# Shaping a minibinder against a GST N-terminal domain-containing protein

The starting design is a 90-residue helical minibinder that meets its target, a GST N-terminal domain-containing protein, with three helices and a loop. Every structure and outcome here is a computer prediction, with no laboratory measurement behind it.

Target: MSVSSQTTSFSLYHHRSCPFCAYTRSAMKPIDIEVEERDIVRNPAYRSELINGGGRAQVPCLRIESKGKVRWLYESQDIVRYLQRHAAQSADHNQTA

Starting binder: GGAGFASLEELEAELEEMREHAQRQIRRFPRSKLLEVLSEAGYERFFQGFVEDYGLSDEQTEYVKDLFREVWEALVELARELIAADEENS

The binder's first helix runs past target Ala57, Gln58 and Val59. The following loop and second helix cover target Pro19, Phe20 and Tyr23, while the third helix faces target Arg16, Ser17 and Arg42. Replacements are always in the binder, and each mutant is compared with its parent, the best design so far.

## 1. What does p.Phe29Lys do?

Phe29, in the loop, packs against target Phe20 and Tyr23.

Result: The modelled interface deteriorates sharply, and no reliable pose emerges. A flexible, charged lysine is probably a poor partner for these aromatic rings.

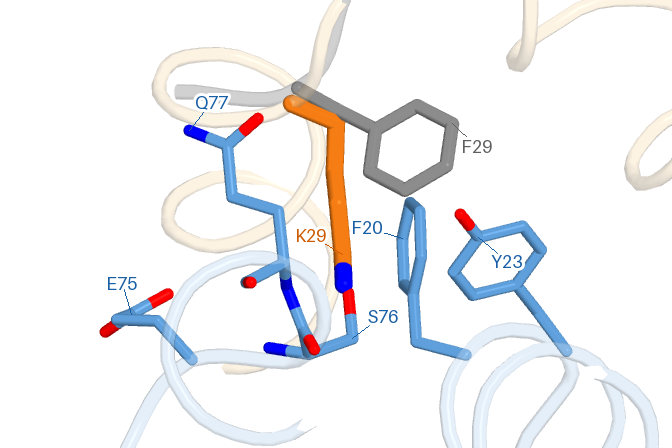
p.Phe29Lys laid onto the parent's pose, with the old side chain gray, the new one orange, and target residues including Phe20 and Tyr23 blue. These views use one predicted model apiece and draw its polar contacts as dashes; the discussion ignores those that don't recur across predictions.

## 2. How does p.Arg24Glu/p.Asp53His fare?

Arg24, in helix 1, hydrogen-bonds to target Gln58 near the like-charged Arg56. Asp53, in helix 3, forms salt bridges with target Arg16 and Arg42.

Result: Predicted binding is far worse, with no dependable placement. Losing the acid between those arginines may hurt, but either replacement could be responsible.

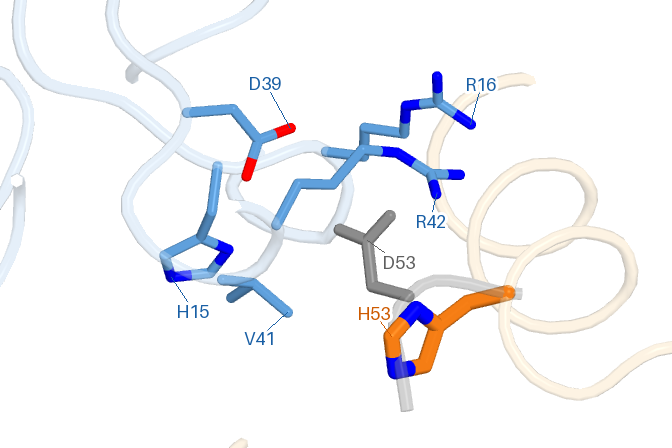
p.Asp53His beside target Arg16, Asp39 and Arg42.

## 3. What about p.Arg24Tyr/p.Arg28His/p.Phe50His/p.Asp53Glu?

Alongside Arg24 and Asp53, this changes Arg28, which grazes target Glu75, and Phe50, which rests on target Ser17.

Result: The mutant is predicted to bind much more weakly, and its position is uncertain. Keeping a negative charge at 53 is not enough to preserve this combination.

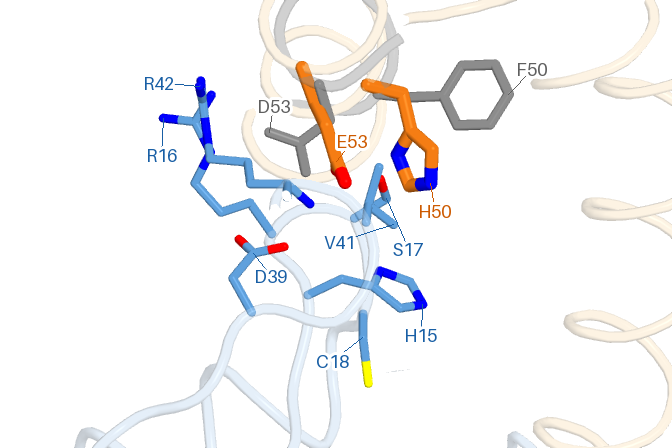
p.Asp53Glu and p.Phe50His laid onto the parent's pose, near target Arg16, Ser17 and Arg42.

## 4. What happens with p.Phe29Leu?

The ring against target Phe20 and Tyr23 gives way to a smaller hydrophobic group.

Result: The modelled interface deteriorates badly. Leucine reaches both partners, but binder Leu38 loses target Pro19. Hydrophobicity alone seems insufficient here, and a broad, flat ring may matter.

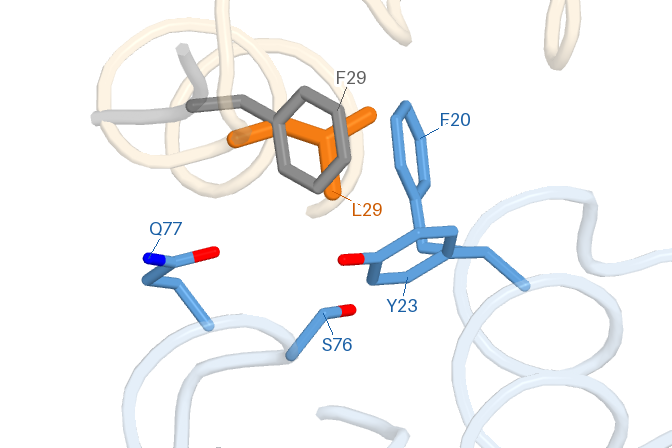
p.Phe29Leu with target Phe20 and Tyr23.

## 5. How does p.Phe46Trp compare?

Phe46, in helix 3, lies against target Ser17, Cys18, Pro19 and Ala22.

Result: Far weaker binding is predicted. Tryptophan hydrogen-bonds to the target's Ser17 backbone but leaves its Ala22, while binder Leu38 loses its packing and Phe50 its backbone hydrogen bond. The bulkier ring may unsettle its neighbours.

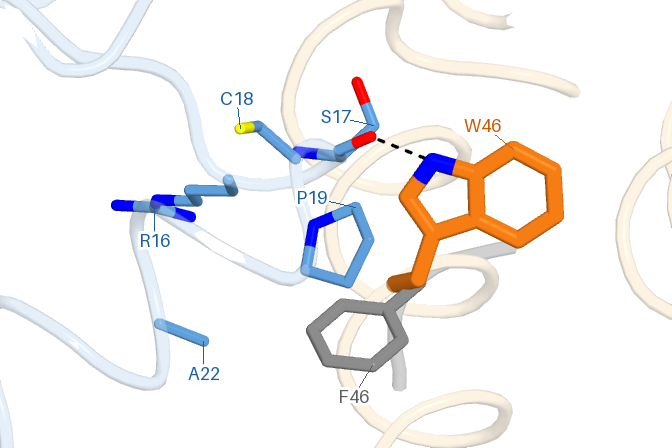
p.Phe46Trp beside target Ser17, Cys18 and Pro19.

## 6. What comes of p.Met18Leu/p.Arg28Gln/p.Phe29Tyr/p.Phe46Leu?

Met18, in helix 1, touches target His15 and Ser17. Arg28 brushes target Glu75, and the phenylalanines flank the target's Pro19–Phe20 patch.

Result: This mutant is predicted to bind far worse. Leu18 loses target His15, Gln28 finds no steady partner, Tyr29 trades target Tyr23 for Gln77, and Leu46 keeps only target Ser17 and Pro19. The blame cannot be divided.

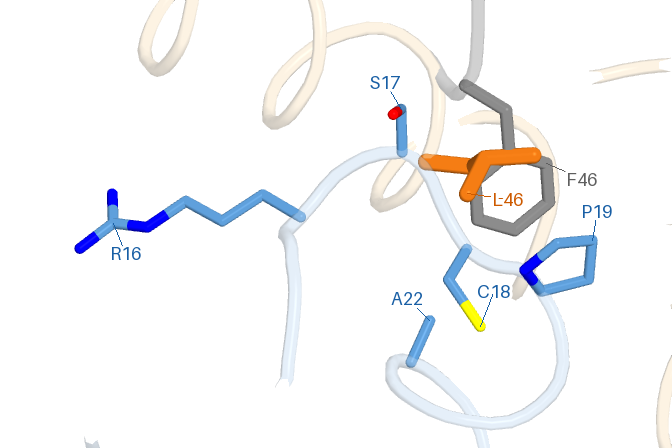
p.Phe46Leu near target Ser17 and Pro19.

## 7. What does p.Arg24Met/p.Phe50Ala change?

Arg24 hydrogen-bonds to target Gln58. Phe50 meets target Ser17 through packing and a backbone hydrogen bond.

Result: The modelled interface deteriorates greatly. Both new side chains only skim the target, and binder Met18 and Phe46 also lose target Ser17. Thinner packing around that serine is one plausible cause.

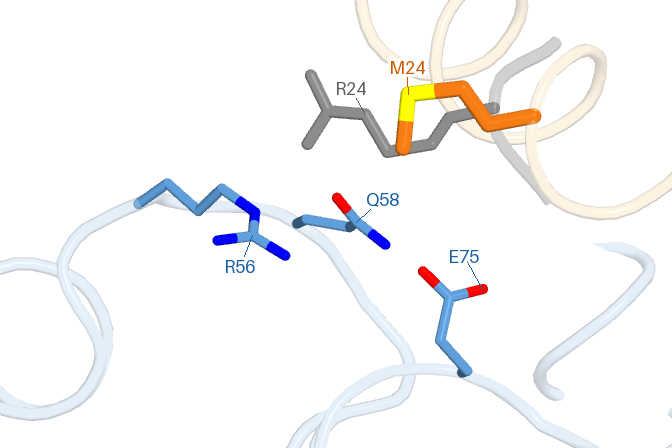
p.Arg24Met with target Arg56, Gln58 and Glu75.

## 8. How does p.Phe29Thr/p.Asp53Phe turn out?

Phe29 sits on the target's aromatic pair, and Asp53 pairs with its arginines.

Result: Predicted binding is much weaker, and the pose is unresolved. Removing the ring at 29 could suffice, as in mutants 1 and 4, so the cost at 53 is unknown.

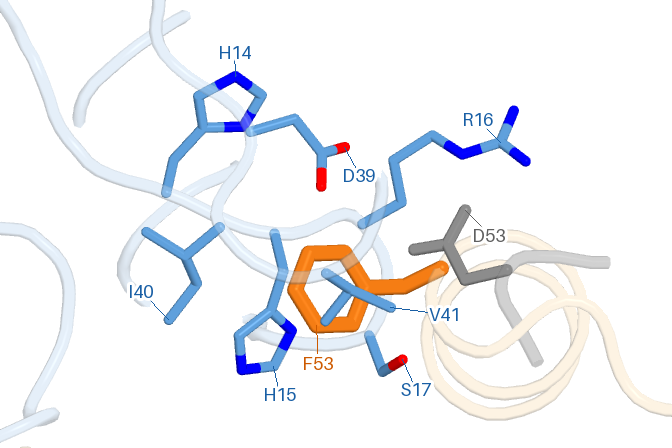
p.Asp53Phe laid onto the parent's pose, near target Arg16, Asp39 and Val41.

## 9. What follows from p.Glu17Trp/p.His21Asp?

In helix 1, Glu17 forms a salt bridge with target Arg47, and His21 packs against target Ala57 and Gln58.

Result: The modelled interface improves, making this the new parent. Trp17 spreads across target His15, Ile40, Arg47 and Ala57, hydrogen-bonding to the Ala57 backbone. Asp21 bonds to the target's Val59 backbone, and binder Glu14 takes over the salt bridge. Broader packing and backbone anchoring probably help, though neither replacement is tested alone.

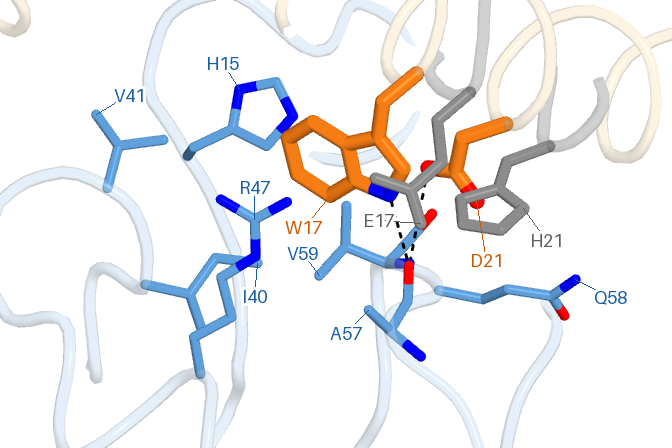
p.Glu17Trp and p.His21Asp among target His15, Ile40, Arg47, Ala57 and Val59.

## 10. What is the effect of p.Gln25Asn?

In the current parent, helix 1 residue Gln25 packs against target Phe20 but has lost its original hydrogen bond to the target's Val59 backbone.

Result: The mutant is predicted to bind more tightly and is carried forward. Asn25 keeps the packing and restores that bond, although some contact with target Pro19 is lost elsewhere. The shorter amide seems to fit the spacing better.

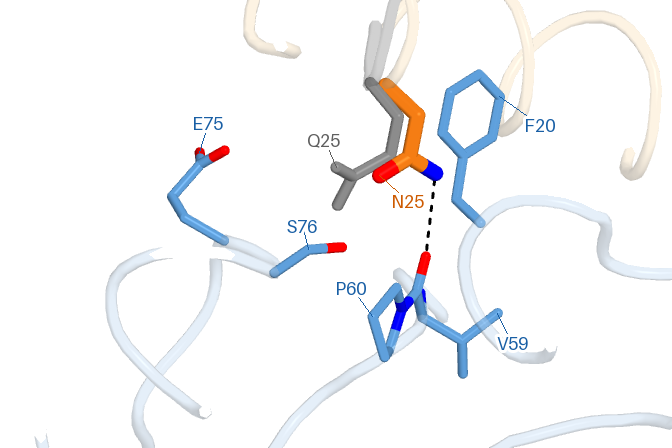
p.Gln25Asn between target Phe20 and Val59.

## 11. Where does p.Phe46Leu/p.Glu52Ala lead?

Phe46 now touches only target Ser17. Glu52, also in helix 3, forms a salt bridge with target Arg16.

Result: Predicted binding is about the same, so the parent stays. Leu46 adds contact with target Pro19, while Ala52 hardly reaches the arginine. Both replacements may be harmless, or their effects may cancel.

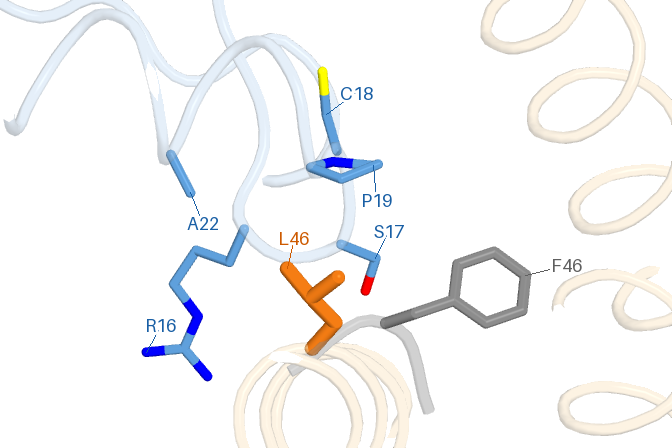
p.Phe46Leu against target Ser17 and Pro19.

## 12. How does p.Met18Gln/p.Pro30Asp/p.Phe46Leu/p.Gly49Asn perform?

Met18 packs against target His15 and Ser17, and loop residue Pro30 against target Gln77. In helix 3, Phe46 rests on target Ser17, which Gly49 scarcely contacts.

Result: This mutant is predicted to bind better and becomes the parent. Gln18 hydrogen-bonds to target Ser17, Asp30's backbone to target Gln77, and Asn49 to the target's Arg16 backbone. Leu46 reaches target Pro19, and binder Arg24 engages target Gln58 and Glu75. Satisfying these polar groups may explain the shared gain.

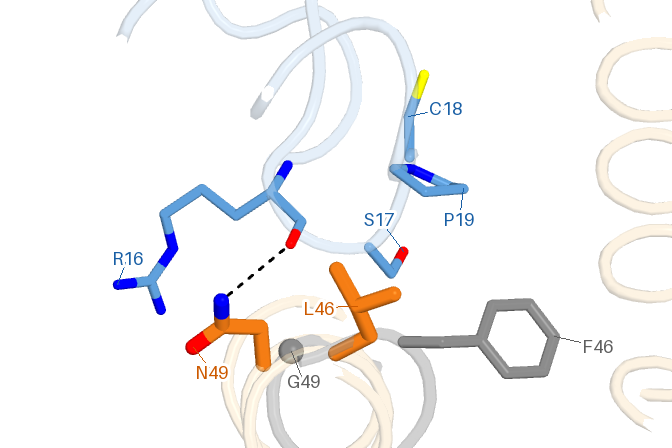
p.Phe46Leu and p.Gly49Asn along target Arg16, Ser17 and Pro19.

## 13. What does p.Ala22Pro/p.Ile26Leu/p.Val37Tyr/p.Asn49His bring?

In helix 1, Ala22 grazes target Phe20 and Ile26 packs against it. Val37, in helix 2, covers target Pro19, Phe20 and Tyr23, while Asn49 bonds to the target's Arg16 backbone.

Result: The modelled interface deteriorates severely, leaving no trustworthy pose. Proline could disrupt the helix, or tyrosine could crowd the patch.

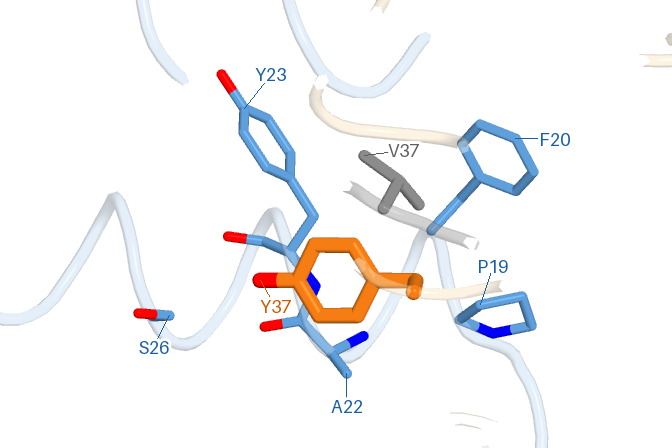
p.Val37Tyr laid onto the parent's pose, by target Pro19, Phe20 and Tyr23.

## 14. What happens with p.Asp21Phe/p.Phe29Lys?

Asp21 bonds to the target's Val59 backbone. Phe29 now spans target Phe20, Tyr23, Ser76 and Gln77.

Result: Much weaker binding is predicted, and the binder shifts. Phe21 finds packing around target Val59, but Lys29 retains only target Phe20, and binder Trp17 leaves target His15 and Ile40. The new ring apparently cannot make up for what is lost.

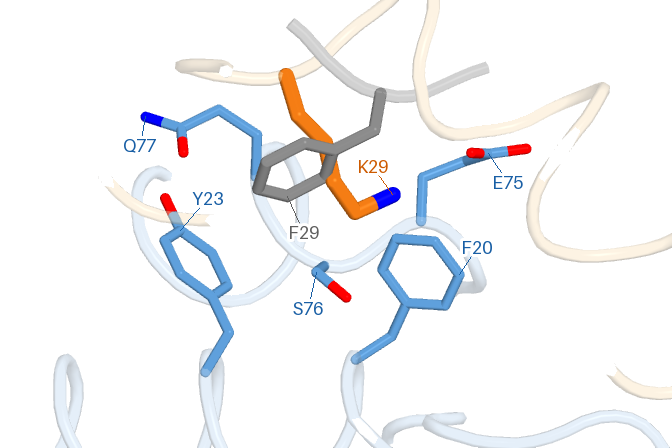
p.Phe29Lys near target Phe20, Tyr23 and Gln77.

## 15. How about p.Ala22Ile/p.Arg24Glu/p.Asp30Ser/p.Asp53Gln?

Ala22 brushes target Phe20, and Asp30 bonds to target Gln77. Arg24 forms a salt bridge with target Glu75, as Asp53 does with target Arg16 and Arg42.

Result: The mutant is predicted to bind worse. Ile22 adds packing and Ser30 a hydrogen bond, but Glu24 and Gln53 give up the salt bridges. Lost charge pairing may outweigh the additions.

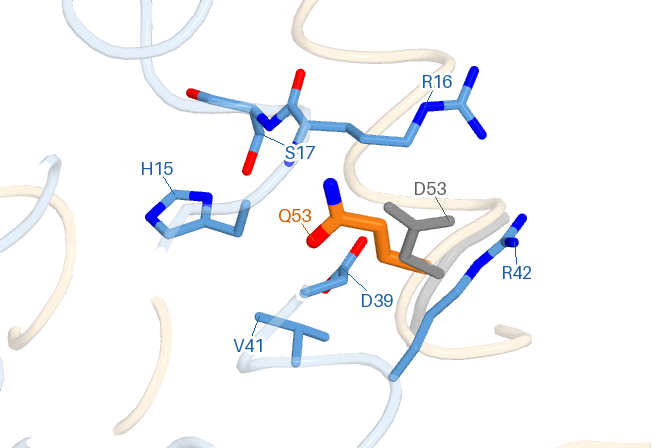
p.Asp53Gln with target Arg16, Val41 and Arg42.

## 16. What does p.Arg24Lys/p.Ile26Leu/p.Arg28Tyr/p.Tyr54Arg do?

Arg24 and Arg28 both pair with target Glu75. Ile26 touches target Phe20, and Tyr54, in helix 3, touches target Val41.

Result: The modelled interface deteriorates. Each new side chain still packs against the target, but the salt bridges to its Glu75 disappear, as does Trp17's bond to its Ala57 backbone. Lysine may lack the hydrogen-bonding geometry that arginine offers here.

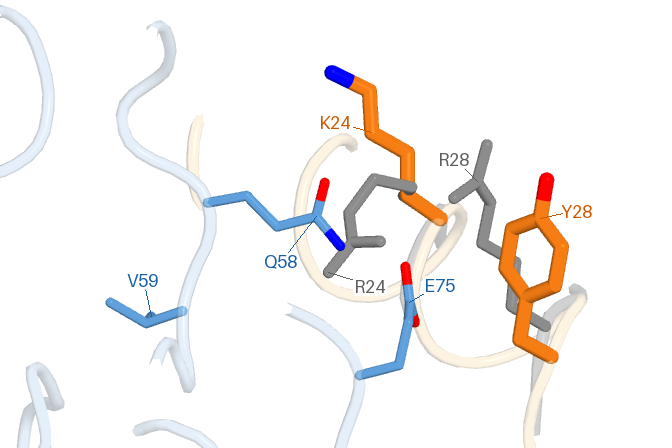
p.Arg24Lys and p.Arg28Tyr near target Gln58 and Glu75.

## What the target wants

The best design is mutant 12, which carries p.Glu17Trp/p.Met18Gln/p.His21Asp/p.Gln25Asn/p.Pro30Asp/p.Phe46Leu/p.Gly49Asn. It is predicted to bind far better than the start, with a confidently modelled interface.

Final binder: GGAGFASLEELEAELEWQREDAQRNIRRFDRSKLLEVLSEAGYERLFQNFVEDYGLSDEQTEYVKDLFREVWEALVELARELIAADEENS

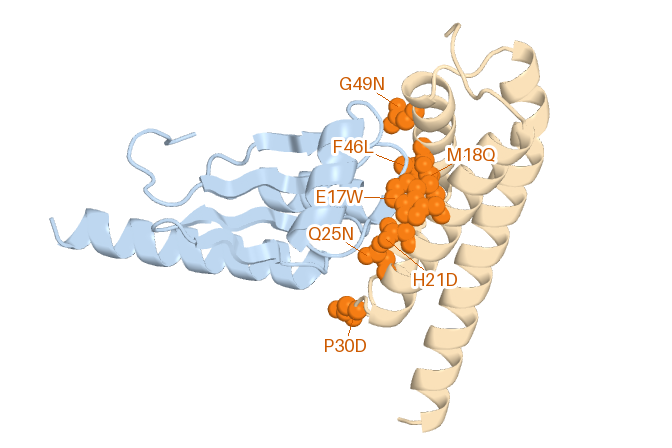
The final complex, with the target pale blue, the binder pale orange, and side chains that differ from the start as orange spheres.

The predictions favor a hydrophobic core over target Pro19, Phe20 and Tyr23, built from binder Phe29 with Ile26, Leu34, Val37, Leu38 and Leu46. Phenylalanine at 29 has the clearest support, since every mutant replacing it fares far worse. Position 46 accommodates leucine, but tryptophan is costly.

Around that core, the predictions favor a large aromatic at binder position 17 and short polar side chains at 21, 25 and 49 that reach the target's backbone, with glutamine at 18 and phenylalanine at 50 meeting target Ser17. Of these, only Asn25 is tested alone.

At the edges, they favor matched charges: binder Arg24 and Arg28 toward target Glu75, Glu14 toward target Arg47, and Asp53 toward target Arg16 and Arg42, though this evidence comes from combined replacements. They argue against shrinking or charging position 29, enlarging 46, or trading the salt bridges at 24, 28 and 53 for extra packing.